The starting design is a nanobody modelled against a carbohydrate-binding module family 96 domain-containing protein from Coemansia, which it meets mainly through CDR2 and CDR3.

Target sequence: MLISSVFWSVSFAVSVYAQSTVVLKATRDATIDFSKHSCNNGDSACTSVTYGLDANLVTVNNWQDYQRVLVGFDLPERTIPKSCLLQVPRPLHADPKGYGLKISSTDSNWNERTVSADSKTEGTETLVGLVQVEGNKDGGSVDVTSACKSAVENDRISFVIDTTSLMVTFNSIQSKSDDLFSLIYTH

Starting nanobody: QVQLQESGGGLVQTGGSLRLSCKASGRTLSTYDMAWSRQAPGKQREFVASINWDGSDTYYSGSVKGRFTVSRDNAKETVYLQMNDLKPEDSAVYYCAAADVDLPGSRKADNAYWGRGTQVTVSS

Co-folded model of the target and the binder:
Amino acid sequence: MLISSVFWSVSFAVSVYAQSTVVLKATRDATIDFSKHSCNNGDSACTSVTYGLDANLVTVNNWQDYQRVLVGFDLPERTIPKSCLLQVPRPLHADPKGYGLKISSTDSNWNERTVSADSKTEGTETLVGLVQVEGNKDGGSVDVTSACKSAVENDRISFVIDTTSLMVTFNSIQSKSDDLFSLIYTH
Amino acid sequence: QVQLQESGGGLVQTGGSLRLSCKASGRTLSTYDMAWSRQAPGKQREFVASINWDGSDTYYSGSVKGRFTVSRDNAKETVYLQMNDLKPEDSAVYYCAAADVDLPGSRKADNAYWGRGTQVTVSS
């Protein structure tokens, strides 16, 4: 009389949860002019000029001019990221040996078409990263994960970008280029 | 603290040339963007030329572009301004300035170290 052993085979379906990665393009961008001189042939203070419709973004600090770049992103609703990388696009103009940028977070209460140095409410700017790029043919990347986590409740995040070089320029949304500021958002 | 000393000013005829020097002490210039500005009597100080910390990027005001050349020698802690084809309107006190590249989010001129200046006089 053979006793047959019944083996309980427990099939484990090994589920591999792949990370979900989304590339978020900037939805707003503008140059903001903090220069202490007149613009438009003396007709206005540079701080009152709006650049949100310009094809170029300019960050410059060259002793005469002081212009900063403001970029904004819409974030996935209620989605806490595991990582968030700000991608700096290839510059249109930068020093051939390399360039540097300072990235700070700022409030998202601004309008692309109307923002100027006079209209941007001074808010808390928080340093989130530095980028140093060799040469002038490549963009860069900076980890902004902590800033993205803090911005989840608002569904938007904004950065102000300064140069540590004399001048760096980029395509704006209005240029119709695909080579824009972006976030690599992994969750 | 950076201390800056300009030299090489003087009297020159229209169409002549001068070379200004700016010697730094106290700290190395290797982390400083440098500039030349000038001030004529009764006028505001105005930008002339700038050079970034490693000398790879230069910028000139429209009034001097093509006539003036800024350069630097970090080993000598010195910045130069070669001034060619001088005009009477170039007469001014010329100032050297140094701005730390690590001071982000502010205008360079507002947080720069300034030299004492050197007089340039261009006669007709």

Numbering is sequential along each chain, not by an antibody scheme. The target's Trp63 lies among the binder's Ala35, Phe47, Ser50, Ala97, Ala99, Lys108 and Ala112. The CDR3 backbone hydrogen-bonds to target Asn61 and Tyr66, while CDR2 faces target Asp95, Lys97 and Leu166.

All structures and outcomes here are computed, and none has been confirmed by experiment. Each trial makes substitutions in the baseline, the best nanobody so far, and is compared with it.

## Trial 1: positions 35 and 97

Changing alanine 35 to phenylalanine and alanine 97 to tryptophan is predicted to diminish binding greatly. Both alanines rest against target Trp63, and the variant has no reliable placement on the target. The added rings probably crowd Trp63, though neither can be blamed separately.

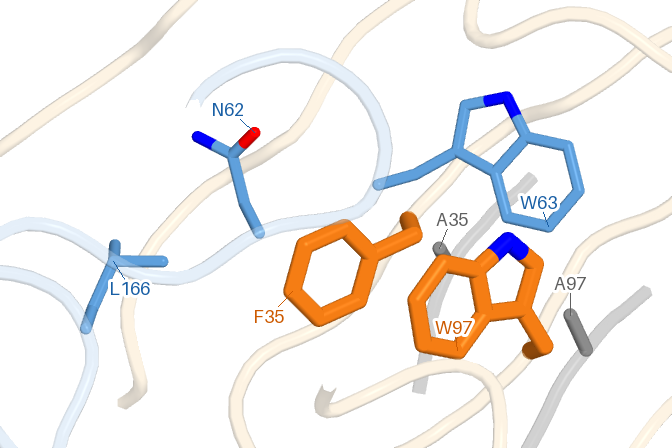
Alanine 35 to phenylalanine and alanine 97 to tryptophan, with old side chains gray, new ones orange, and target Asn62, Trp63 and Leu166 blue. These views use one predicted model apiece and draw its polar contacts as dashes; some don't hold up in repeat predictions, and the text doesn't count them.

## Trial 2: position 112

Alanine 112 to tryptophan is computed to be strongly unfavorable. This CDR3 alanine also touches target Trp63, and enlarging it is enough to leave the complex uncertain. A methyl group can line a pocket, whereas an indole may fill the space the target needs.

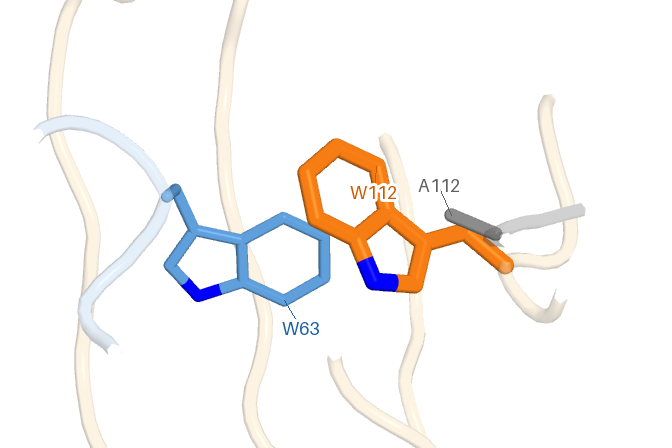
Alanine 112 to tryptophan beside target Trp63.

## Trial 3: position 108

Lysine 108 to glutamate is predicted to diminish binding sharply. The CDR3 lysine lies against target Asn61 and Trp63, and its backbone hydrogen-bonds to Asn61. Glutamate's contacts cannot be assigned with confidence, but it plausibly loses hydrocarbon packing and brings a negative charge toward the electron-rich ring.

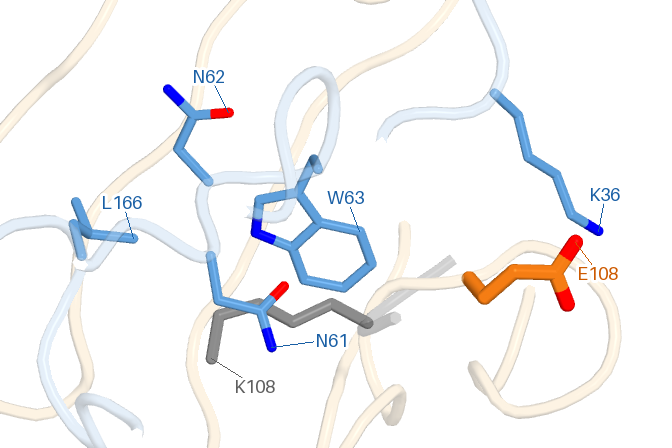
Lysine 108 to glutamate, overlaid on the baseline pose near target Asn61 and Trp63.

## Trial 4: position 105

The substitution of glycine 105 to alanine is computed to be highly unfavorable. Glycine's backbone hydrogen-bonds to target Tyr66, while the alanine variant finds no clear binding mode. Sensitivity to a mere methyl suggests that CDR3 either fits tightly here or needs backbone angles that glycine adopts most easily.

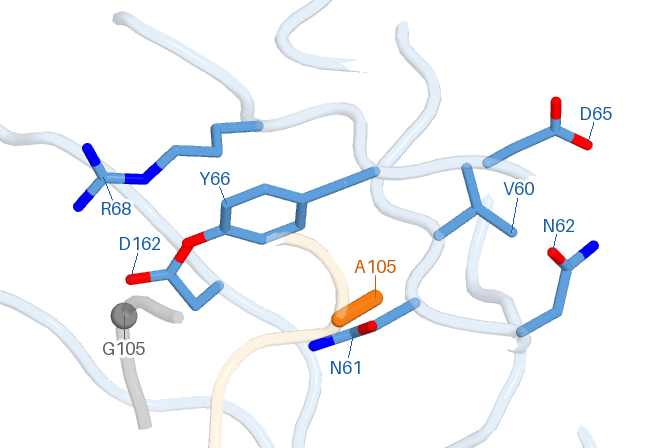
Glycine 105 to alanine, overlaid on the baseline pose near target Asn61 and Tyr66.

## Trial 5: positions 105 and 107

Together, glycine 105 to aspartate and arginine 107 to alanine are predicted to diminish binding greatly. The CDR3 arginine lies along target Phe34, Lys36 and Tyr66 and hydrogen-bonds to the Phe34 backbone, a reach that alanine lacks. No dependable complex emerges, but losing the glycine could account for that alone.

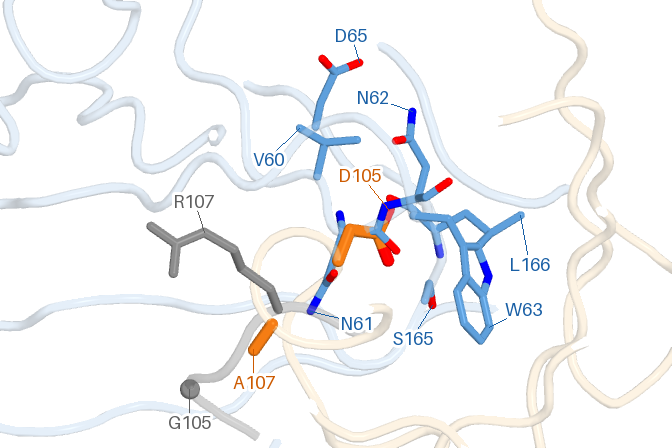
Glycine 105 to aspartate and arginine 107 to alanine, overlaid on the baseline pose near target Asn61, Trp63 and Asp65.

## Trial 6: positions 56 and 106

Serine 56 to aspartate with serine 106 to valine is computed to be roughly neutral. In CDR2, position 56 trades a hydrogen bond to target Asp95 for a salt bridge with target Lys97. In CDR3, valine keeps serine's hydrogen bonds to target Asn61 and Tyr66, which use the binder's backbone, although binder Lys108 loses its own bond to Asn61. Gains and losses may cancel, and neither substitution is kept.

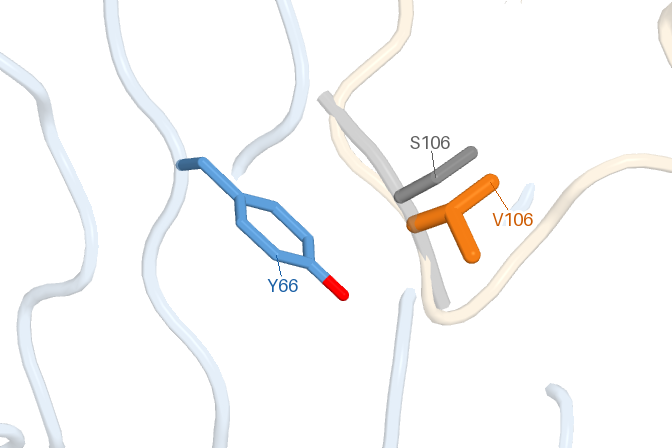
Serine 106 to valine beside target Tyr66.

## Trial 7: position 54

Aspartate 54 to asparagine leaves predicted binding about the same. The CDR2 aspartate sits near the like charge of target Asp95, whereas asparagine makes no lasting contact. Elsewhere, the backbone of binder Leu103 gains a hydrogen bond to target Lys102. These seemingly helpful changes do not explain the flat result, and the baseline stands.

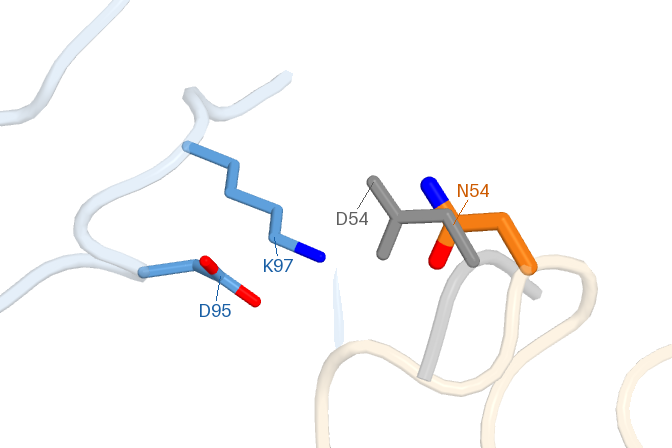
Aspartate 54 to asparagine near target Asp95 and Lys97.

## Trial 8: position 105

Glycine 105 to isoleucine is predicted to diminish binding severely. The glycine's backbone bond to target Tyr66 gives way to an uncertain arrangement. Since small alanine and branched isoleucine fare alike, the likely problem is having a side chain here at all.

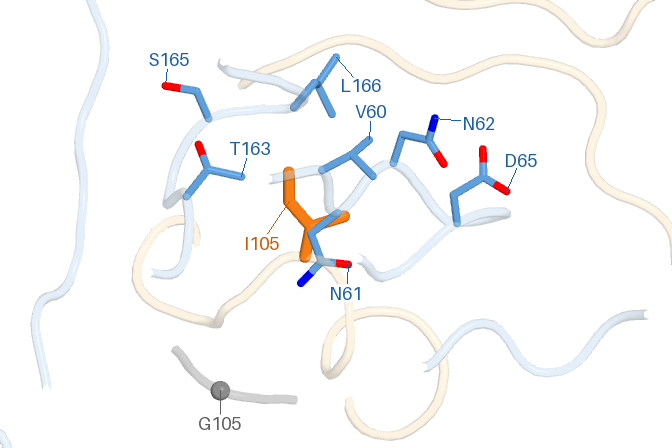
Glycine 105 to isoleucine, overlaid on the baseline pose near target Val60, Asn61 and Asp65.

## Trial 9: positions 56 and 107

Pairing serine 56 to asparagine with arginine 107 to valine is computed to be very unfavorable. The serine hydrogen-bonds to target Asp95 and the arginine to the backbone of target Phe34, but their replacements cannot be placed reliably. Valine's short, nonpolar side chain could not reproduce arginine's bond, making it a suspect, though its effect is not isolated.

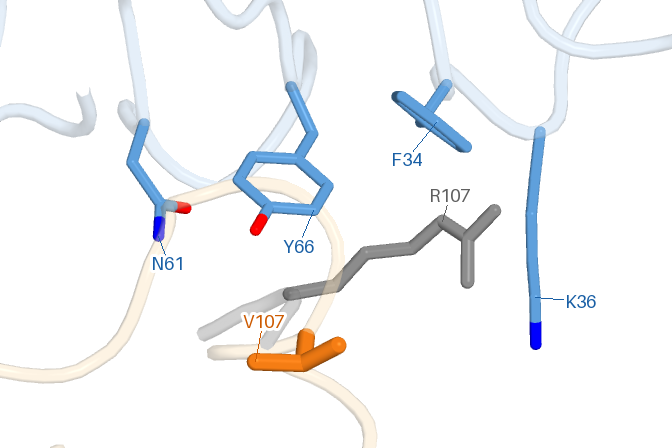
Arginine 107 to valine, overlaid on the baseline pose near target Phe34, Lys36 and Tyr66.

## Trial 10: positions 106 and 107

Serine 106 to aspartate plus arginine 107 to lysine is predicted to diminish binding. The original pair engages target Phe34, Lys36, Asn61 and Tyr66, while the new contacts are uncertain. Lysine keeps the charge but lacks arginine's flat guanidinium group, which may matter for packing and hydrogen bonding. The new aspartate could equally be responsible.

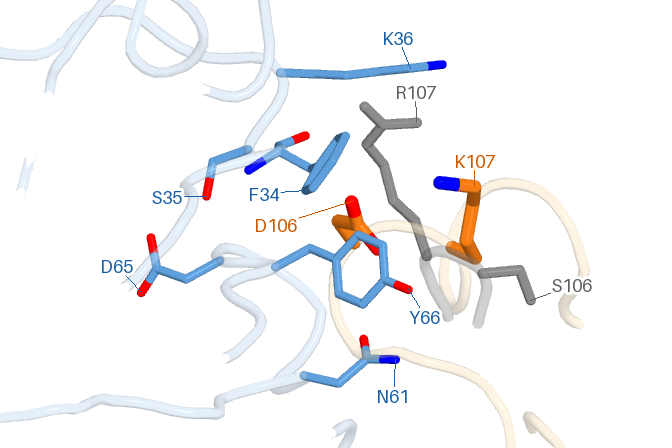
Serine 106 to aspartate and arginine 107 to lysine, overlaid on the baseline pose near target Phe34, Lys36, Asn61 and Tyr66.

## Trial 11: position 54

Aspartate 54 to serine is predicted to boost binding, and the variant becomes the baseline. Serine removes the negative charge near target Asp95 without forming a consistent contact of its own. Relief of repulsion cannot be the whole story, because asparagine also removes that charge without benefit. Serine's smaller size may make the difference.

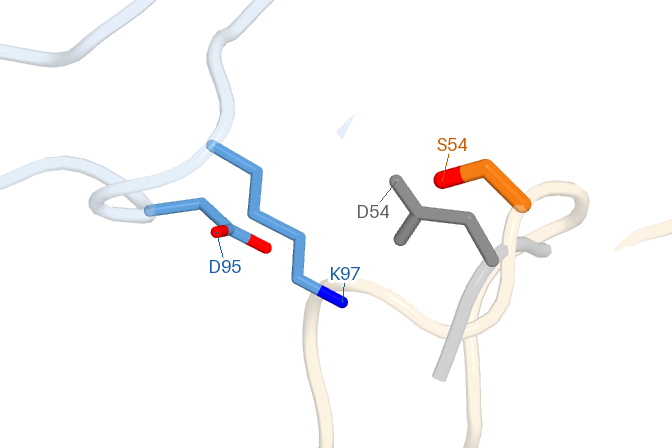
Aspartate 54 to serine near target Asp95 and Lys97.

## Trial 12: position 57

Changing aspartate 57 to serine is computed to make little difference. This CDR2 aspartate touches target Leu166 and lies near the like-charged target Asp95. Serine hydrogen-bonds to Asp95 but gives up the Leu166 contact, perhaps an even exchange. The baseline keeps its aspartate.

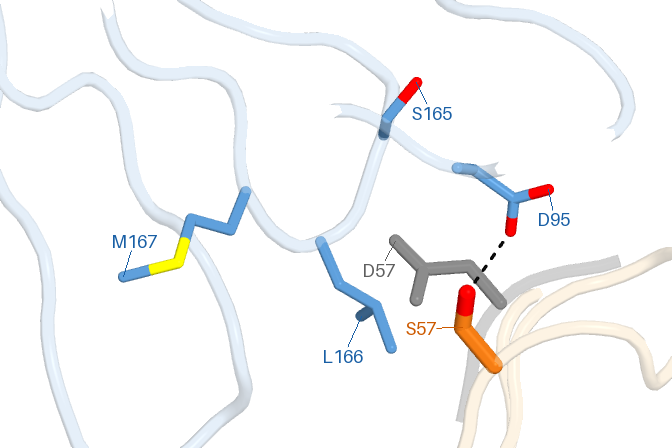
Aspartate 57 to serine near target Asp95 and Leu166.

## Trial 13: positions 31 and 52

Threonine 31 to aspartate and asparagine 52 to serine are together predicted to boost binding greatly, and both join Ser54 in the baseline. Position 31, in CDR1, has no persistent target contact before or after. In the preceding baseline, binder Asn52 only rests against target Leu166; serine keeps that contact and adds a hydrogen bond to target Asp95.

Neighboring contacts also shift. Binder Asp33 now meets target Trp63 and Leu166, and binder Ser54 replaces Ser56 in bonding to Asp95. Binder Ser50 and Asp57 lose their packing against Trp63 and Leu166, respectively. A smaller residue at 52 may let CDR2 settle better, but the credit belongs to the pair.

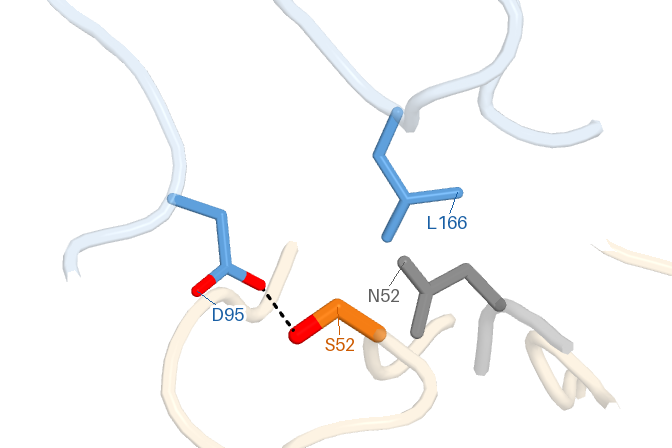
Asparagine 52 to serine with target Asp95 and Leu166.

## Trial 14: position 57

Aspartate 57 to glycine is computed to be strongly unfavorable. In this baseline the aspartate hydrogen-bonds to target His93, whereas glycine only grazes target Leu166. Binder Tyr59 loses its contacts with target His93 and Met167, and binder Lys108 its bond to the backbone of target Ser165. Binder Ser50 and Ser56 regain their earlier contacts, evidently without compensating. Since serine is tolerated on an earlier baseline, the need may be for a polar side chain or a less flexible backbone, rather than for charge.

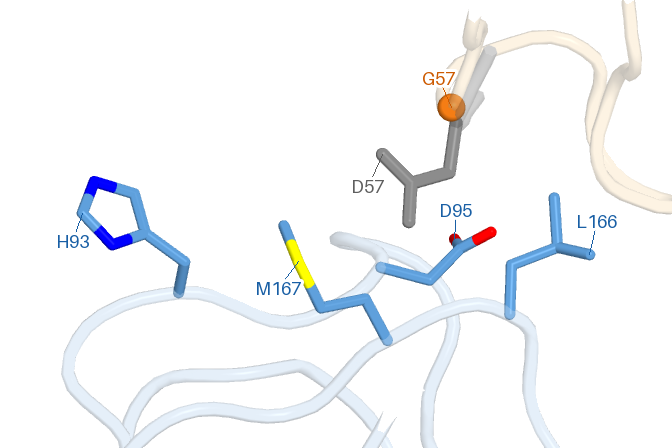
Aspartate 57 to glycine near target His93, Leu166 and Met167.

## Trial 15: position 35

Alanine 35 to arginine is predicted to diminish binding sharply. The CDR1 alanine touches target Trp63, and with arginine the nanobody has no convincing position. A long, charged side chain probably fits poorly in this pocket, consistent with the crowding suspected in trial 1.

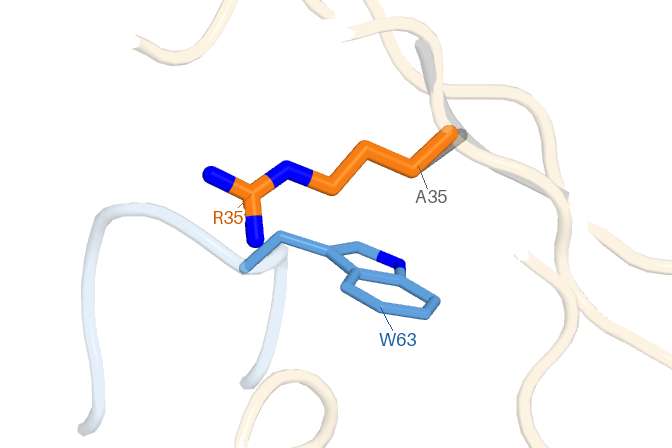
Alanine 35 to arginine beside target Trp63.

## Trial 16: positions 54 and 97

Serine 54 to phenylalanine with alanine 97 to arginine is computed to be highly unfavorable. Phenylalanine lies against target Asp95, Lys97 and Gly98 and makes a backbone hydrogen bond to Lys97, but loses serine's bond to Asp95. The arginine, like alanine, contacts target Trp63. Binder Ser56 regains its bond to Asp95, while binder Ser50 and Tyr59 lose bonds to target Asn62 and His93, and binder Trp53 leaves target Lys97. Added bulk at either site may displace CDR2, and neither substitution is kept.

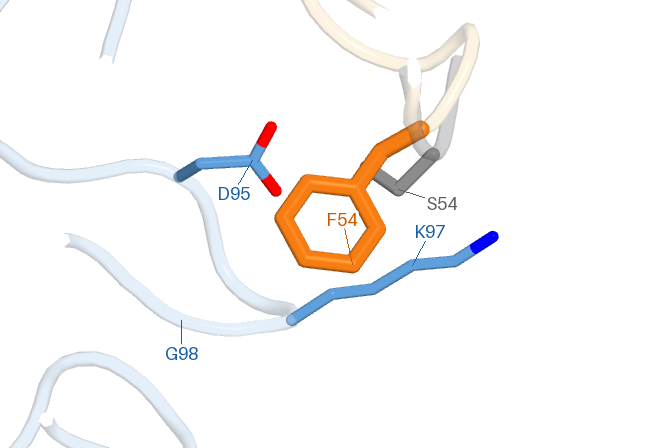
Serine 54 to phenylalanine near target Asp95, Lys97 and Gly98.

## What the target favors

The best design comes from trial 13 and carries threonine 31 to aspartate, asparagine 52 to serine and aspartate 54 to serine. Its interface is modelled with confidence, and it is predicted to bind far better than the start.

Final nanobody: QVQLQESGGGLVQTGGSLRLSCKASGRTLSDYDMAWSRQAPGKQREFVASISWSGSDTYYSGSVKGRFTVSRDNAKETVYLQMNDLKPEDSAVYYCAAADVDLPGSRKADNAYWGRGTQVTVSS

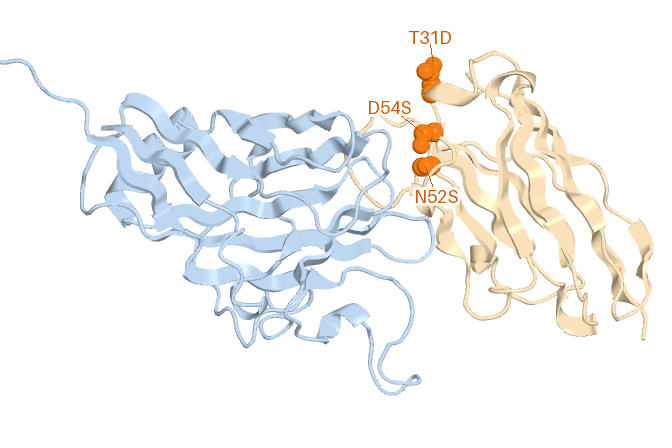
The whole final complex, with the target pale blue, the binder pale orange and side chains that differ from the start as orange spheres.

The predictions favor a binder that leaves room for target Trp63, with alanines at 35, 97, 99 and 112 and aromatic support from framework Phe47 and Trp114. Every variant adding bulk at 35, 97 or 112 is computed to be much worse, although 97 is never changed alone.

In CDR3, they favor keeping Gly105 against target Tyr66 and Lys108 against target Asn61 and Trp63. Binder Arg107 is probably worth retaining, though the evidence comes only from paired substitutions. The salt bridge from binder Asp110 to target Lys36 persists but is untested.

In CDR2, the predictions favor small hydroxyl side chains at 52 and 54 to bond with target Asp95, and hydrogen-bonding partners for target His93, here binder Asp57 and Tyr59. They argue against aspartate at 54, glycine at 57, glutamate at 108 and replacing the glycine at 105.